# Reading a minibinder's interface with a cupin protein

The target is a cupin domain-containing protein from Actinomycetes, part of a family known for its β-barrel fold.

Target sequence: MHHRPIVLHQDDIAPESWDDPVRGTLSFRTLLGGAATPTGQFTAGVADLPPGGWLGAHAHDQAEVYFVLEGELLLRLDDTDHRLRAGSTVFLPGGATHGVTNTGDAVARVFYVLAAGSFEEVGYRFGT

The site is a surface of β-strands and their adjoining loops, and the binder facing it is a helical protein of 84 residues.

Starting binder: QNYESVADQILATIELLQGAEDPQQILSLYYRLKADVKKALKDPNVDKDKLKKAKKAVKVLKKQYPDNAELLQEIIDLLEEAIN

Co-folded model of the target and the binder:
């Protein structure tokens, strides 16, 4: 299937939220790879974490990249902690267990890219 | 002076922390609490009686959760500064 070029602004995409004891407390916008923005190659978006917000420890088969846009985060990658700040870049190989917590006193923002053609096909496995 | 006071947010976060058992949930609530107490430090109109209530509650949590005692002591110290 041939996919068309996409140009958009994040304000064009409504945010989604998770707020539960397994997945964490954050909001995010699936900018590419959502229903209205099919790519067939990459899923990309922006996550916003309020102070103490978090994304629960999880794994998925797809590799992922984080780029921190603003704020301070603690990344637990497998059993190792990494402190992240604006400009920090992370490569997460497929299957690596990872989770993040906002350790600052302002909103933290992360741009993420998954090696998955759509958000729907990502099999999130929480609790690993 | 806003819709929700920072002191009320601090007390609400402490209540959630009192019921938390998951280590990652505890960590996230700690950083949320720390951020709100830092806001209270900067607020000249903060309700200090509520901050004294918060400090008492955090001291109880510190006794209940010895593995988190260092983190909870940091919160107590910030609350003492905000009260004084």

The starting binder meets the site with helix 2. Its Gln24 and Ser28 rest against target Trp54, its Tyr31 against target Thr103, and its Ala35 against target Pro51 and Asp105.

Each trial makes a substitution in the best binder so far, called the reference. All structures and binding effects here come from computation, not experiment.

## Trial 1: Ser28 to Tyr

Binder Ser28, lying against target Trp54, becomes tyrosine. The prediction is a far poorer binder than the reference. No reliable pose emerges, so new contacts cannot be assigned, but the ring may be too bulky to fit where serine sat.

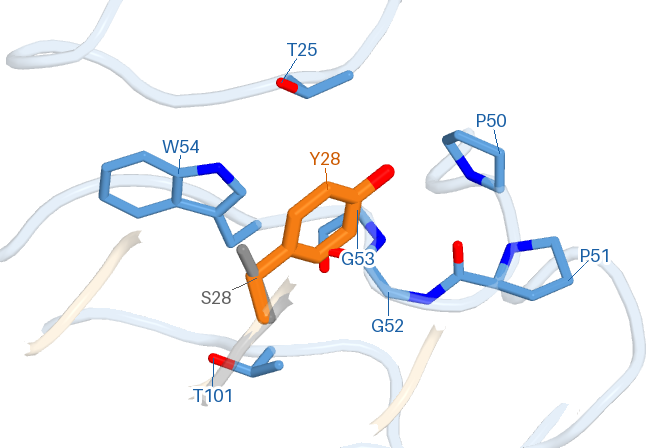
Ser28 to Tyr, overlaid on the earlier pose, with the old side chain gray, the new one orange, and target residues including Gly52, Trp54 and Thr101 blue. In every panel, a dashed line is a polar contact in that particular model; the text goes by what most predictions agree on, which may be fewer bonds.

## Trial 2: Arg32 to Phe

A helical turn along, binder Arg32 grazes target Pro51 and Gly52. In the modelled complex, the phenylalanine variant binds far less favorably than the reference. Its placement is uncertain. A rigid, nonpolar ring may be hard to accommodate where a flexible, charged chain can bend toward water.

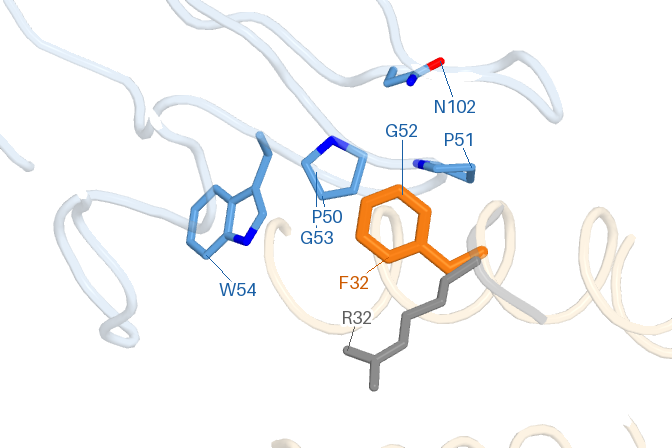
Arg32 to Phe, overlaid on the earlier pose, near target Pro51, Gly52 and Trp54.

## Trial 3: Asn84 to Gln

The binder's terminal Asn84, which has no lasting contact with the target, lengthens to glutamine. The variant roughly ties on predicted affinity, and the reference stays. Glutamine also leaves the target untouched, which probably explains why this mild change matters so little.

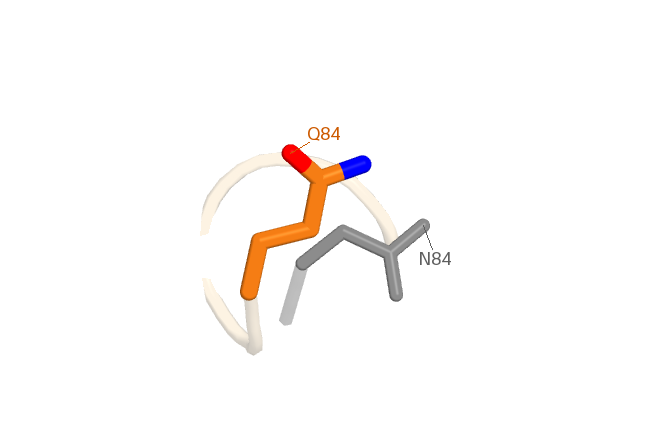
Asn84 to Gln, with no target residue near enough to draw.

## Trial 4: Ser28 to Gly

Binder Ser28 gives up the side chain that meets target Trp54. With glycine in place, the binder is predicted to bind better, and it becomes the reference.

Gly28 only brushes target Gly52, Trp54 and Thr101, but its neighbors gain contacts. Binder Gln24 adds a hydrogen bond to the backbone of target Val100, and binder Gln25 settles against target Pro21 and Trp54. Glycine usually costs helix stability, yet here it seems to allow a closer approach. Limited space would also explain the tyrosine result.

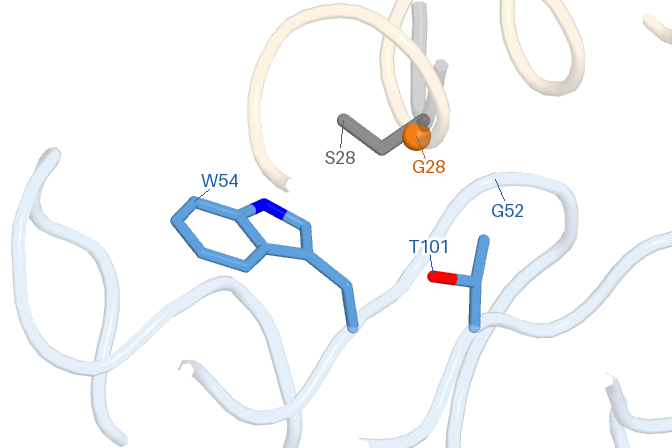
Ser28 to Gly, facing target Gly52, Trp54 and Thr101.

## Trial 5: Leu29 to Tyr

Binder Leu29, in helix 2, skims target Gly52. Substituting tyrosine is expected to impair binding, so leucine stays. The ring makes the same faint contact. Elsewhere, binder Gln24 gains a hydrogen bond to the backbone of target Gly99 while binder Ala35 leaves target Pro51, suggesting an unhelpful shift of the helix.

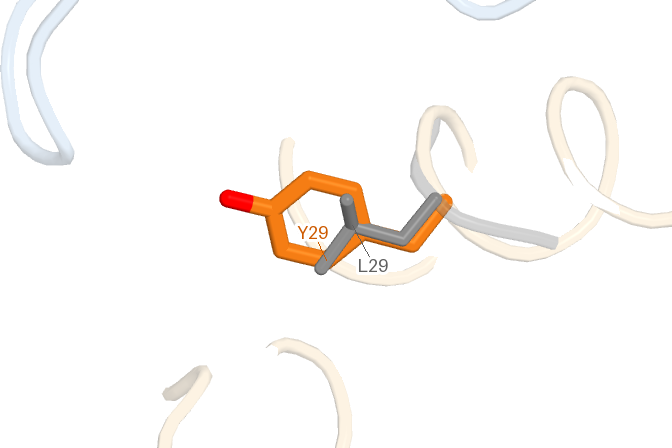
Leu29 to Tyr, with no target residue close enough to show.

## Trial 6: Gln24 to Phe

Binder Gln24 lies against target Trp54 and Gly99 and hydrogen-bonds to the target backbone at Leu55, Ala57 and Val100. With phenylalanine here, computed affinity trails that of the reference. The ring touches target Trp54, Ala57, Arg76 and Gly99, but this packing apparently cannot repay the loss of the amide's hydrogen bonds.

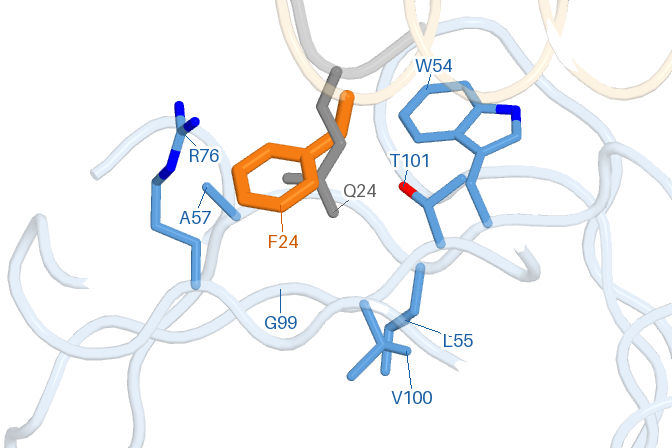
Gln24 to Phe, among target Trp54, Ala57, Arg76 and Gly99.

## Trial 7: Gln24 to Thr

The same Gln24, with its bonds to the target backbone, becomes threonine. This is modelled as a much poorer binder than the reference.

Thr24 rests on target Gly99 and Val100, and its own backbone bonds to target Thr101. Binder Gln25 gains a bond to the backbone of target Pro21, and binder Arg32 meets target Gly52. Though polar, threonine is probably too short to reach glutamine's hydrogen-bond partners.

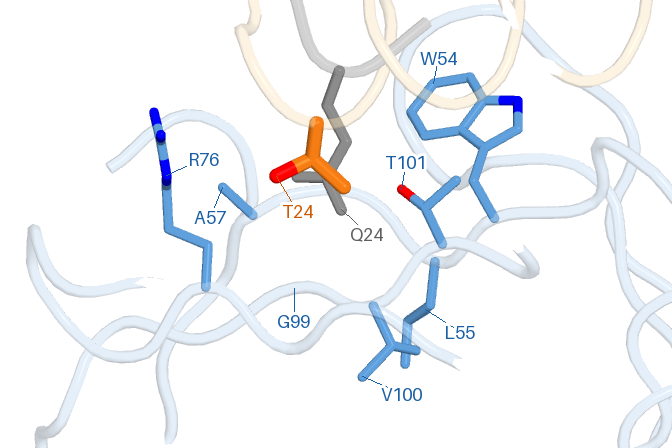
Gln24 to Thr, beside target Trp54, Gly99, Val100 and Thr101.

## Trial 8: Lys34 to Arg

Farther along helix 2, binder Lys34 has no consistent contact with the target. In the computed complex, the arginine variant binds more favorably than the reference and is carried forward.

Arg34 forms a salt bridge with target Asp105 and a hydrogen bond to the backbone of target Thr103. Since the charge is unchanged, the gain likely comes from geometry: arginine reaches farther, and its broad guanidinium group can engage several partners at once.

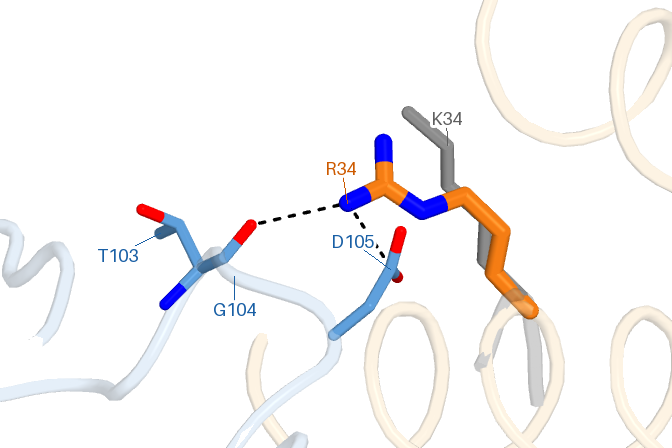
Lys34 to Arg, by target Thr103, Gly104 and Asp105.

## Trial 9: Gln25 to Arg

Binder Gln25 leans on target Pro21 and Trp54. The arginine variant is about level with the reference on predicted affinity and is not kept. Arg25 touches the same residues, so the contact may depend on the hydrocarbon stem that both side chains share.

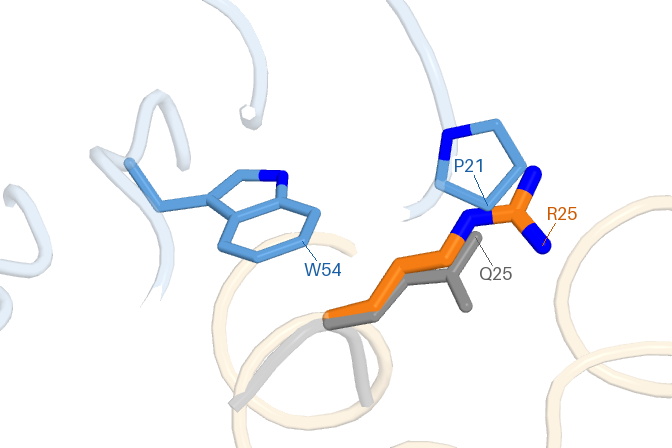
Gln25 to Arg, next to target Pro21 and Trp54.

## Trial 10: Arg32 to Ile

Binder Arg32 now lightly touches target Thr25, Pro51 and Gly52. With isoleucine in its place, predicted binding is far worse, and there is no dependable pose. As with phenylalanine, lost charge or flexibility could be responsible, though arginine's faint contacts do not explain so large an effect.

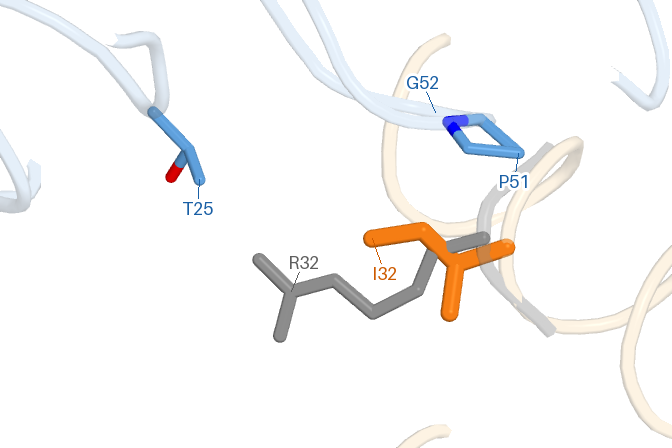
Arg32 to Ile, with target Thr25, Pro51 and Gly52.

## Trial 11: Asp22 to Gln

Binder Asp22, in the loop before helix 2, just reaches target Pro21 and Trp54. Substituting glutamine is predicted to make little difference to binding, so the reference stands.

Gln22 hydrogen-bonds to the target backbone at Pro21, Val22 and Ala57 and lies against target Trp54. However, binder Gln24 loses its bonds to target Leu55 and Ala57 and its contact with target Gly56, while its backbone gains a bond to target Thr101. The gains and losses plausibly cancel.

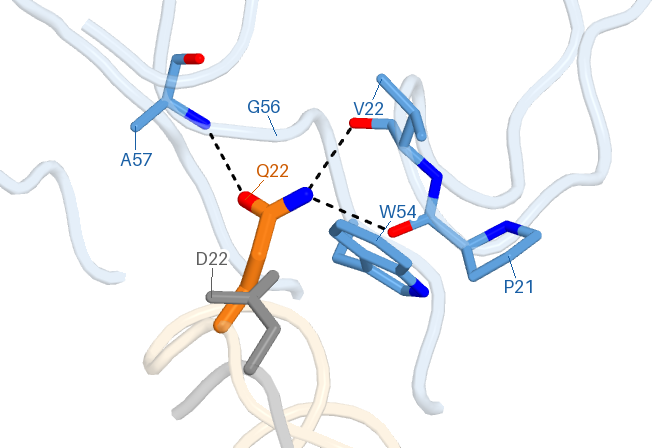
Asp22 to Gln, near target Pro21, Val22, Trp54 and Ala57.

## Trial 12: Gln25 to Pro

Binder Gln25, resting on target Pro21 and Trp54, becomes proline. The computed affinity falls far below that of the reference. Pro25 still meets target Trp54 but no longer target Pro21. Proline lacks the reach of glutamine or arginine, and its constrained backbone may also disturb the helix beside binder Gln24.

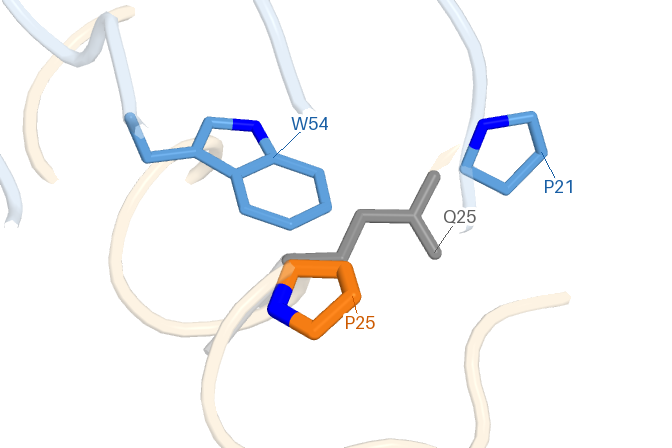
Gln25 to Pro, opposite target Pro21 and Trp54.

## Trial 13: Asp22 to Asn

Binder Asp22, in glancing contact with target Pro21 and Trp54, becomes asparagine. The prediction is a better binder, which takes over as the reference.

Asn22 hydrogen-bonds to the backbone of target Pro21. An amide can donate to a backbone carbonyl, whereas a charged aspartate cannot. Glutamine can too, but the shorter asparagine seems to do so without disturbing binder Gln24.

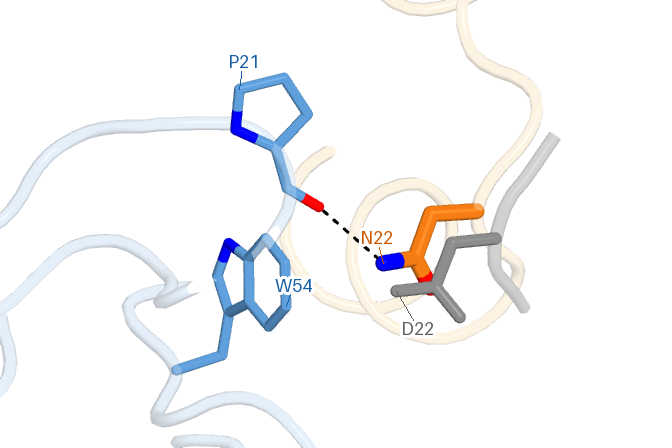
Asp22 to Asn, alongside target Pro21 and Trp54.

## Trial 14: Gln24 to His

Binder Gln24 now sits against target Trp54 and Gly56, still bonded to the target backbone at Leu55, Ala57 and Val100. When modelled with the target, the histidine variant binds much less favorably than the reference.

His24 touches target Trp54, Gly56, Ala57 and Gly99 without those bonds. Binder Asn22 gains contact with target Trp54, while binder Ala35 loses target Pro51. As with phenylalanine and threonine, the missing amide is the likely cause.

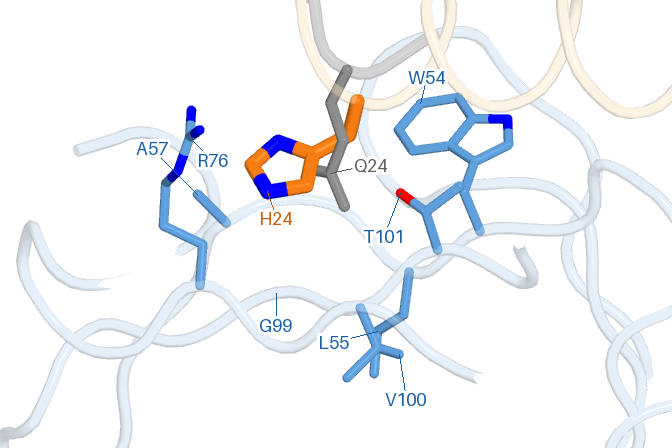
Gln24 to His, amid target Trp54, Leu55, Ala57 and Val100.

## Trial 15: Arg34 to His

Binder Arg34 pairs with target Asp105 and bonds to the backbone of target Thr103. Against the reference, the histidine variant loses on predicted affinity.

His34 makes no sustained target contact, and binder Lys38 stops packing against target Asp105, although binder Ala35 now meets it. Histidine is shorter and mostly uncharged at neutral pH, so it probably cannot hold this loop.

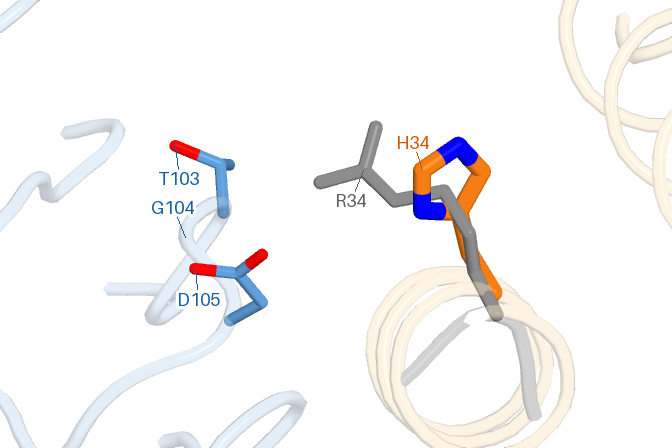
Arg34 to His, near target Thr103, Gly104 and Asp105.

## Trial 16: Ala35 to Gly

Binder Ala35 nestles against target Pro51. Trimming it to glycine is expected to weaken binding, and alanine stays. Gly35 merely grazes target Asp105. Unlike at position 28, removing the side chain seems to cost useful packing, and perhaps helix stability, without compensation.

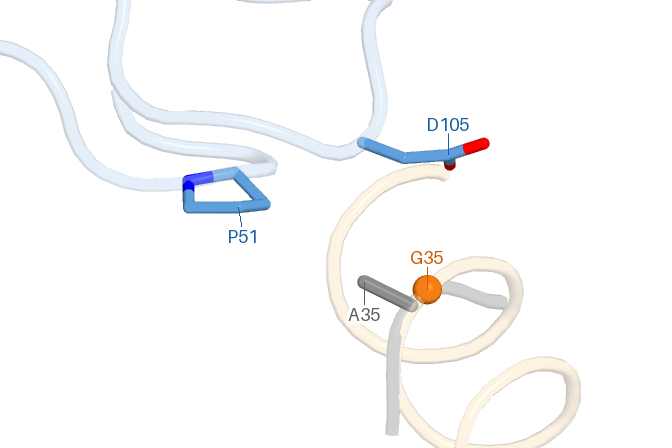
Ala35 to Gly, with target Pro51 and Asp105.

## Trial 17: Leu79 to Phe

Binder Leu79, in helix 4, makes no regular contact with the target. With phenylalanine there, predicted affinity exceeds that of the reference, and the substitution is kept.

Phe79 also stays off the target, and binder Leu27 loses contact with target Thr101. The contacts do not explain the gain; altered packing within the binder is one possibility.

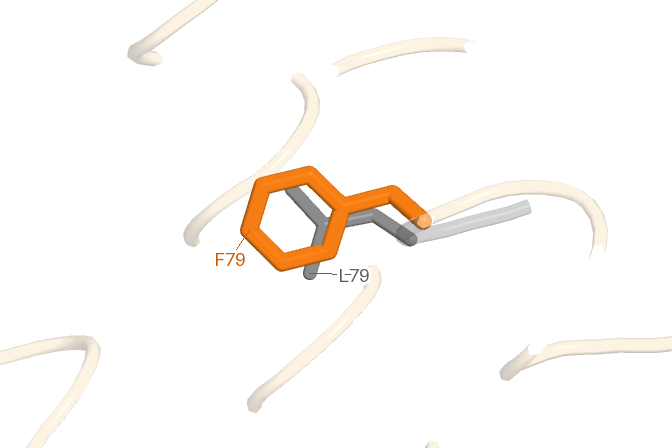
Leu79 to Phe, with no target residue within drawing range.

## Trial 18: Asn22 to Asp

Binder Asn22, bonded to the backbone of target Pro21, returns to aspartate. Computed affinity falls short of the reference, so asparagine stays. Asp22 only brushes target Pro21 and Trp54, supporting the inference that a short hydrogen-bond donor suits this position.

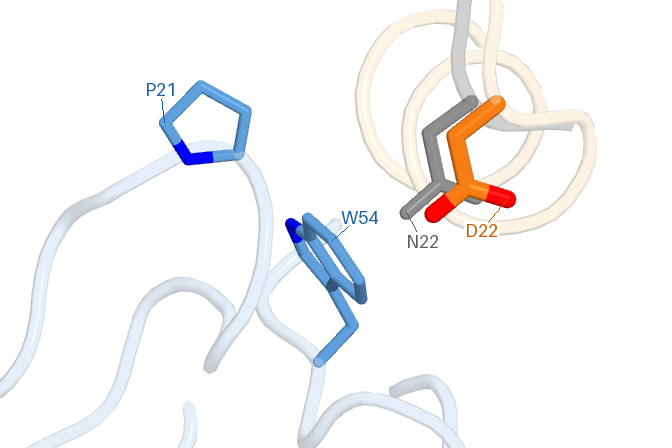
Asn22 to Asp, beside target Pro21 and Trp54.

## The resulting design

The best of the series is the Trial 17 variant, combining Asp22 to Asn, Ser28 to Gly, Lys34 to Arg and Leu79 to Phe. It is predicted to bind far better than the start, and its interface is modelled with confidence.

Final binder: QNYESVADQILATIELLQGAENPQQILGLYYRLRADVKKALKDPNVDKDKLKKAKKAVKVLKKQYPDNAELLQEIIDLFEEAIN

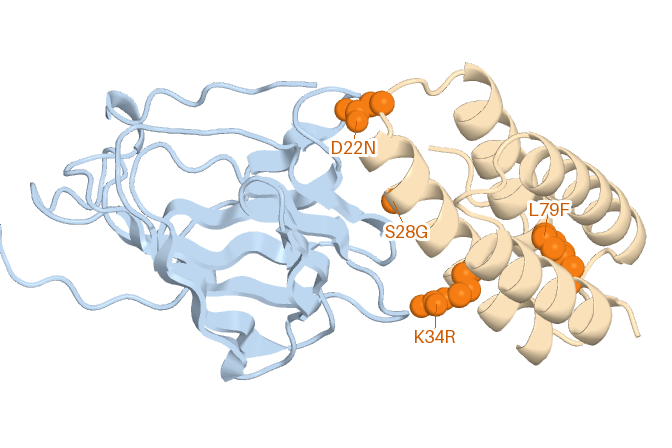
The whole final complex, with the target pale blue, the binder pale orange, and side chains that differ from the start as orange spheres.

## What this target wants from a binder

The predictions favor a helix that lies close to the target's strands and offers hydrogen bonds to exposed backbone. Glutamine at binder position 24 reaches target Leu55, Ala57 and Val100, while asparagine at 22 reaches target Pro21. Glycine at 28 appears to leave room for target Trp54, and a long, flexible glutamine or arginine at 25 covers target Pro21 and Trp54.

Farther along, the models favor arginine at binder position 34 for target Thr103 and Asp105, and alanine at 35 for target Pro51. Binder Tyr31 rests on target Thr103 and binder Lys38 forms a salt bridge with target Asp105, though neither is varied. Arginine at 32 and phenylalanine at 79 are preferred for reasons the contacts leave open.

In the binder, the predictions argue against bulk at 28, tyrosine at 29, proline at 25, hydrophobic replacements at 32 and glycine at 35. They also disfavor giving up the amides at 22 and 24 or the arginine at 34, even when new packing appears in exchange.